Engineer: The site has a single aromatic residue, a tyrosine, set among helices and a neighboring strand. It belongs to our target, the transcription factor Pcc1 from Heimdallarchaeum.

The target sequence is: MIDGIEFTSRISFEDENTCKIIADSLEIETKNLVNDRAVVTINVDKKDLFLLIKAKDSVSARAAMNSYLKLIDVSLKVLQKTTEE

The starting nanobody, numbered sequentially along its chain, is: QVQLVESGGRLVQTGGSLRLSCAASGDTSGIQATGWFRQAPGKEREFVAAITRSGITLYYADSVAGRFTISRDNAKNTVALQMNSLKPEDTAIYYCAAARSRYLRDGADYWGQGTQVTVSS

Folding the sequences together gives this model.
Amino acid sequence: MIDGIEFTSRISFEDENTCKIIADSLEIETKNLVNDRAVVTINVDKKDLFLLIKAKDSVSARAAMNSYLKLIDVSLKVLQKTTEE
Amino acid sequence: QVQLVESGGRLVQTGGSLRLSCAASGDTSGIQATGWFRQAPGKEREFVAAITRSGITLYYADSVAGRFTISRDNAKNTVALQMNSLKPEDTAIYYCAAARSRYLRDGADYWGQGTQVTVSS
């Protein structure tokens, strides 16, 4: 019986500025990612973003990771459009 | 309108641990980041760590990364700095600081009075 799950995912970006922009996006949008069964924190280290997820069970952990990965993907697509103009 | 009060500074031996706390009071509604700076005698004040208002995003200076952990307790309106594996180079006055932007490292709008941390050999 799982009593809790905690993991860290490392997401490496092309450069530090991209990492900072994505971290800002996550910070701004975090209220839209409400999940009271999981706690998520972000540690920004140069071009690396570490997602630390603490959840009560594997379903909540997967949901939290999926939500954050989706937001990262959307934010990268927005960033790509603004650099192509 | 914002007051920041630090506590927890003391003398510890090299390799030891110490927990600092910062309590905020007054009109904190505009604060977006809270954290710590430090100043050793004869040196400029330097950034140590920050946590955003939401508590989700953390920043650390390279010199403390992996040794210090910042955390927030919004119910008590406090921010803590857990300092492990302390070195003599960590000796400084530690200041709690807060900013209206998410980037405390770029500058603070409010400052505490400071708490002395001394790490002996």

Analyst: Every structure and binding effect I describe is computed, not measured. The starting design is our reference, and the predictions cannot place it reliably on the target.

Engineer: Then binder Ile56 in CDR2 and Arg102 in CDR3 have no known partners. What happens to binding with Ile56→Leu and Arg102→Lys?

Analyst: It is predicted to weaken. Both substitutions are conservative, but the placement stays uncertain, so no contact explains the loss.

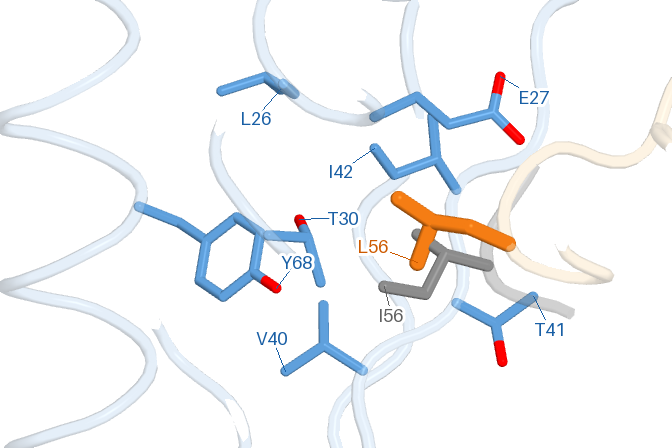
Binder Ile56→Leu near target Leu26, Val40, Ile42 and Tyr68, with the old side chain gray, the new one orange and target residues blue. The close-ups each come from a single predicted structure, whose polar contacts are dashed; a bond that most other predictions lack is treated as absent in the text.

Engineer: If I introduce Leu58→Val and Tyr103→Val, also without known partners, does binding go down?

Analyst: Yes, the prediction drops. Both side chains shrink and one loses its ring, but without a dependable pose I can blame neither.

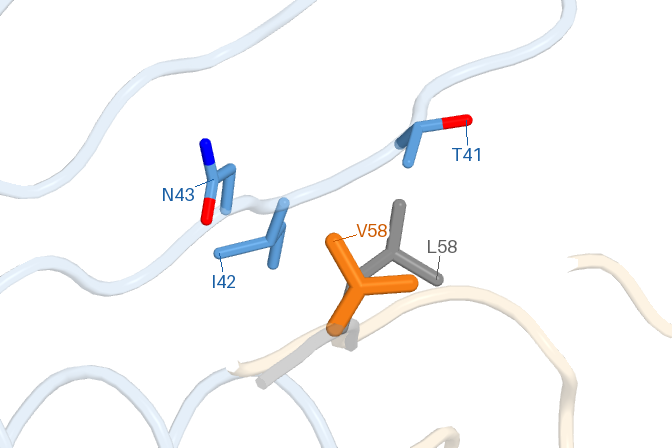
Binder Leu58→Val beside target Thr41, Ile42 and Asn43.

Engineer: Claim: Leu58→Thr with Tyr103→Lys binds better than the reference. Agree or disagree?

Analyst: Disagree; it is predicted to bind worse. Adding a hydroxyl and a positive charge leaves the docking unresolved.

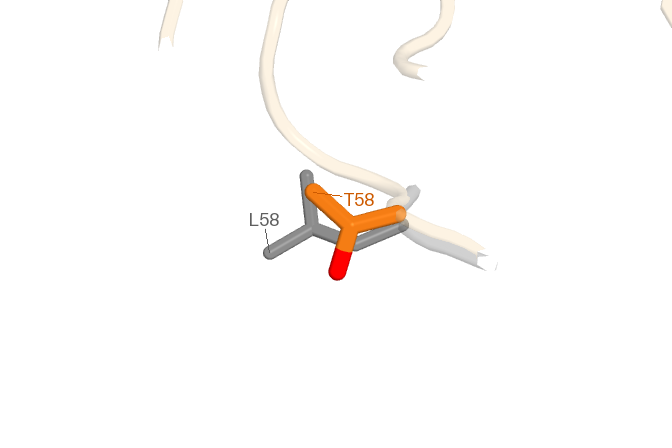
Binder Leu58→Thr, with the reference overlaid on the variant's pose and no target residue close enough to draw.

Engineer: I only have budget for variants that improve binding. Does Ile56→Tyr with Thr57→Asn, again at positions with no established contacts, qualify?

Analyst: It doesn't; computed binding goes down. Neither the large ring nor the amide finds a partner I can trust.

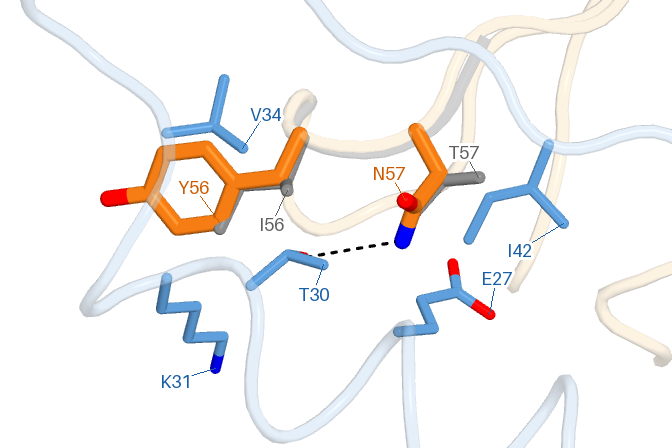
Binder Ile56→Tyr and Thr57→Asn, overlaid on the variant's pose near target Glu27, Thr30, Lys31 and Ile42.

Engineer: Give a verdict on Ser54→Asn with Gly55→Pro, in the same unplaced loop: tighter, looser or the same?

Analyst: Looser, as modelled. Proline restricts a backbone that glycine leaves flexible, which might hurt, but the pose is too uncertain to tell.

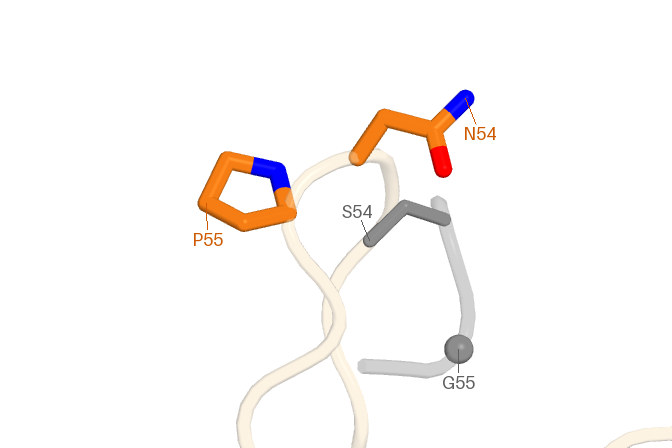
Binder Ser54→Asn and Gly55→Pro, overlaid on the variant's pose, with no target residue near enough to show.

Engineer: Thr57 and Tyr103 still lack defined contacts. Is binding lower or higher after Thr57→Ile and Tyr103→His?

Analyst: Lower, in the prediction. Again there is no reliable interface to offer a reason.

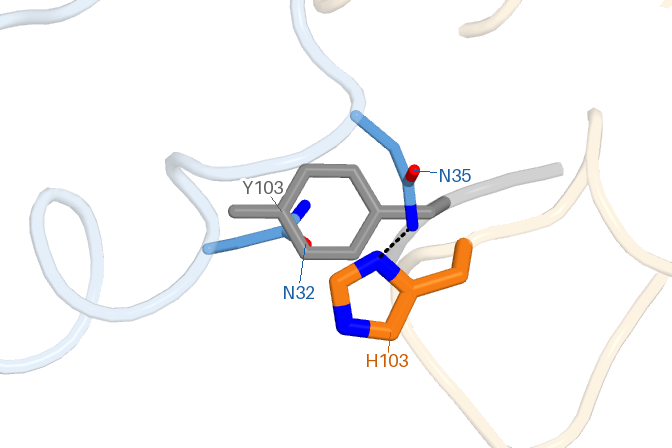
Binder Tyr103→His, overlaid on the variant's pose near target Asn32 and Asn35.

Engineer: What happens if we pair Leu58→Thr with Arg100→Leu, another residue with no assigned partner?

Analyst: Predicted binding is roughly unchanged, so the reference stays. A pose does emerge, though. Binder Thr58 pairs its backbone with target Ile42 and Val44, as neighboring β-strands do, and also hydrogen-bonds to Asn43. Leu100 makes no lasting contact.

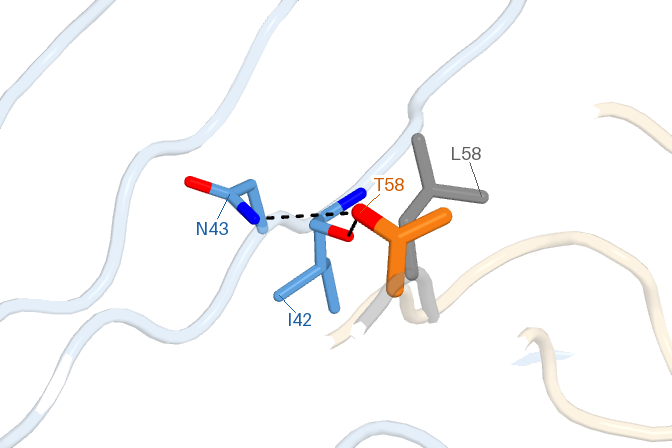
Binder Leu58→Thr beside target Ile42 and Asn43.

Engineer: If I combine Ile56→Leu and Leu58→Val in that unplaced reference, does binding go down?

Analyst: No, the prediction rises sharply, and this becomes the reference. Binder Leu56 nestles against target Leu26, Glu27, Val40, Ile42 and Tyr68, a largely hydrophobic patch, and its backbone bonds to Ile42. Val58 lies against Thr41 and Asn43, pairing its backbone with Ile42 and Val44.

Valine favors strand geometry, so it plausibly steadies the pairing while leucine fills the patch. Each appeared earlier in a losing variant, so they may need each other, or the accompanying CDR3 substitutions may have masked their value.

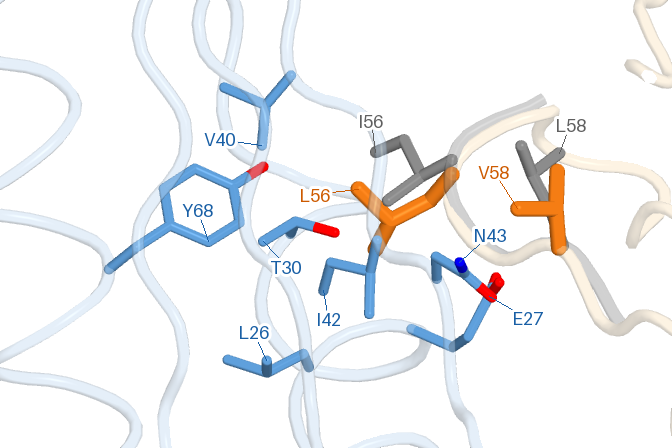
Binder Ile56→Leu and Leu58→Val against target Leu26, Val40, Ile42, Asn43 and Tyr68.

Engineer: Binder Ser54 and Thr57 now both hydrogen-bond to target Glu27. Claim: Ser54→Asn with Thr57→Val binds better. Agree?

Analyst: Disagree; it is predicted to bind far worse. Asn54 still bonds to Glu27, while Val57 gives up its bonds and touches Ala23 and Ile42. That may be a poor trade, or asparagine may suit the loop badly; the contacts don't settle it.

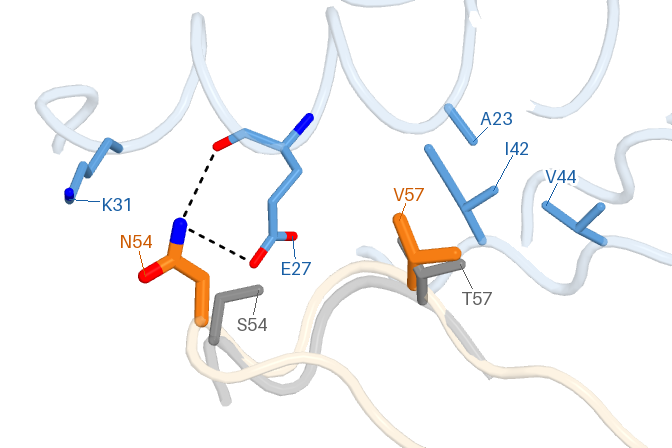
Binder Thr57→Val and Ser54→Asn near target Ala23, Glu27 and Ile42.

Engineer: Does Thr57→Leu with Asp109→Asn fit my budget? Thr57 bonds to Glu27, and binder Asp109 has no steady partner.

Analyst: It qualifies; predicted binding goes up, and both substitutions carry into the new reference. Leu57 loses those hydrogen bonds but spans target Ala23, Glu27, Ile42 and Val44, reaching more than valine does. Filling the space between helix and strand probably outweighs the loss. Asn109 stays out of contact, although removing its charge could contribute.

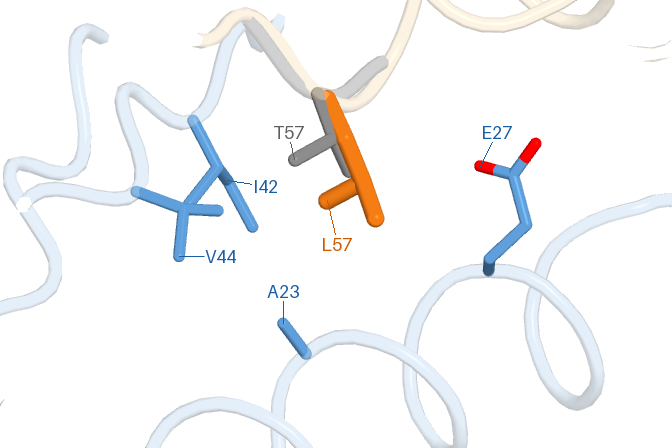
Binder Thr57→Leu among target Ala23, Glu27, Ile42 and Val44.

Engineer: Binder Thr52 hydrogen-bonds to target Glu27, while Arg102 rests against Glu27 and forms a salt bridge with Asp24. Your verdict on Thr52→His with Arg102→Tyr?

Analyst: Much looser in the prediction, and the pose becomes unreliable. Tyrosine cannot supply arginine's positive charge to this acidic helix, and histidine may crowd the space threonine occupies. Either could be responsible.

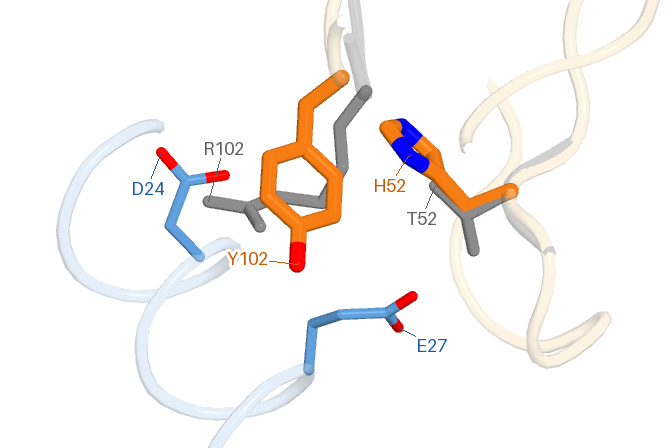
Binder Arg102→Tyr and Thr52→His, overlaid on the reference pose near target Asp24 and Glu27.

Engineer: Leu57 spans helix and strand, and binder Tyr103 lies against target Lys20 and Asp24, hydrogen-bonding to the latter. Is binding lower or higher after Leu57→Ser and Tyr103→Asp?

Analyst: Far lower, as computed. Ser57 bonds to Glu27 and touches Ile42, but loses Ala23 and Val44. Asp103 gains a salt bridge with Lys20 but leaves Asp24, and Arg102 also stops nestling against Asp24. The new polar contacts apparently cannot repay the lost packing, and a carboxylate may be unwelcome near that acidic residue.

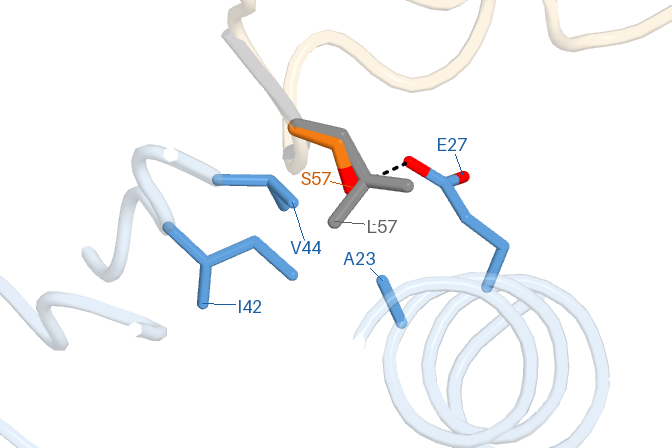
Binder Leu57→Ser near target Ala23, Glu27, Ile42 and Val44.

Engineer: Leu56 occupies the hydrophobic patch and Val58 lies along the target strand. What happens with Leu56→Phe and Val58→Ala?

Analyst: Predicted binding gets much weaker, and the placement is no longer dependable. Phenylalanine may be too bulky for the patch, while alanine offers less surface and less preference for a strand. Their effects cannot be separated here.

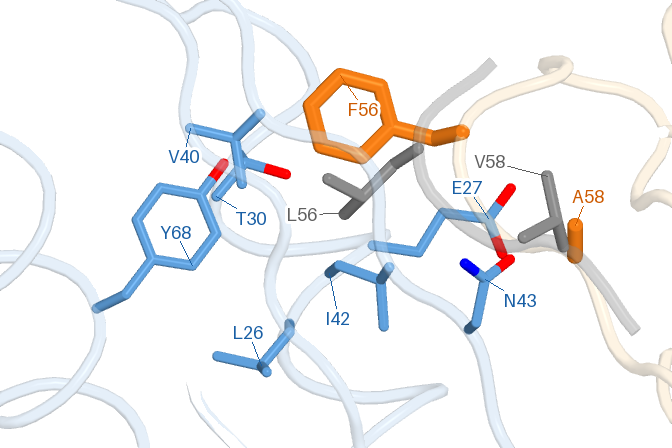
Binder Leu56→Phe and Val58→Ala near target Leu26, Val40, Ile42, Asn43 and Tyr68.

Engineer: Leu57 and binder Tyr59 both touch target Val44. If I introduce Leu57→Asp and Tyr59→Leu, does binding go down?

Analyst: Yes, the prediction falls steeply, with no trustworthy pose. Aspartate would put a negative charge among nonpolar groups and beside Glu27, a likely penalty. Losing the ring at 59 may add to it.

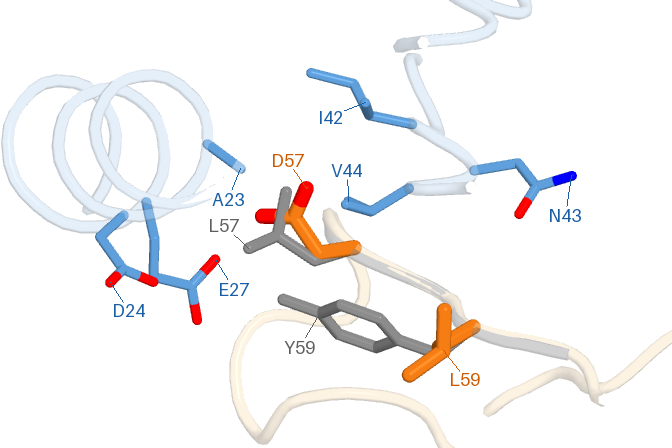
Binder Leu57→Asp and Tyr59→Leu, overlaid on the reference pose near target Ala23, Glu27, Ile42 and Val44.

Engineer: Claim: Thr52→Ala with Tyr59→Val, changing those partners of Glu27 and Val44, beats the reference. Agree or disagree?

Analyst: Disagree; it is expected to bind far worse, and its docking is uncertain. Alanine has no hydroxyl to offer Glu27, and valine may be too short to reach Val44.

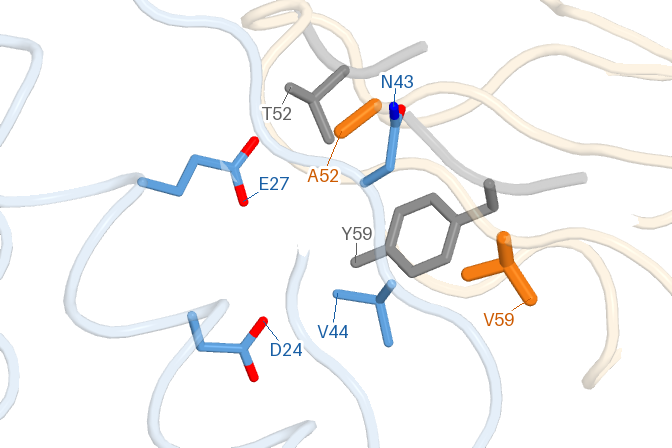
Binder Tyr59→Val and Thr52→Ala near target Asp24, Glu27, Asn43 and Val44.

Engineer: Does Thr52→Asn with Val58→Glu qualify? Thr52 bonds to Glu27, and Val58 contacts target Thr41 and Asn43.

Analyst: It doesn't; computed binding drops heavily and the pose loses definition. Asparagine can donate a hydrogen bond, but perhaps with unsuitable geometry. Glutamate favors strands less than valine does and may unsettle the backbone pairing.

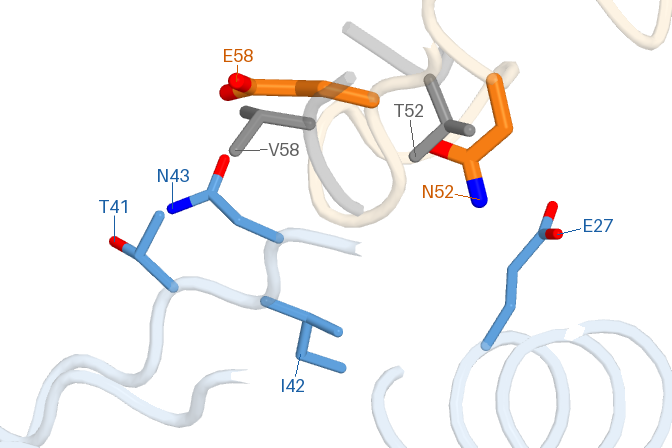
Binder Val58→Glu and Thr52→Asn near target Glu27, Thr41, Ile42 and Asn43.

Engineer: Which design comes out best overall?

Analyst: The one carrying Ile56→Leu, Thr57→Leu, Leu58→Val and Asp109→Asn. It is predicted to bind far better than the start, with moderate confidence in its interface.

Its sequence is: QVQLVESGGRLVQTGGSLRLSCAASGDTSGIQATGWFRQAPGKEREFVAAITRSGLLVYYADSVAGRFTISRDNAKNTVALQMNSLKPEDTAIYYCAAARSRYLRDGANYWGQGTQVTVSS

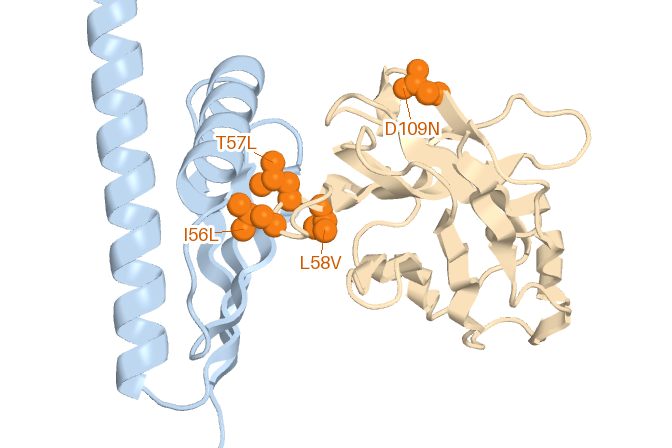
The final complex, with the target pale blue, the binder pale orange and side chains that differ from the start as orange spheres.

Engineer: So what does this target want from a binder?

Analyst: The predictions favor a CDR2 that pairs backbone to backbone with target Ile42 and Val44 and presents medium-sized aliphatic side chains. That means leucine at 56 for the patch around Leu26, Val40 and Tyr68, leucine at 57 between helix and strand, and valine at 58 along the strand. Binder Tyr59 and framework Tyr60 extend the contact over target Val44 and Asn43, and framework Asp62 forms a salt bridge with target Lys46, though close to the like-charged Asp45.

On the acidic helix, they favor small hydroxyl side chains at binder 52 and 54 for Glu27, arginine at 102 for Asp24, and tyrosine at 103 across Lys20 and Asp24. They disfavor variants with rings at 56, acids at 57 or 58, smaller residues at 59, or replacements for those helix partners. Since the substitutions all come in pairs, each single-position preference remains an inference.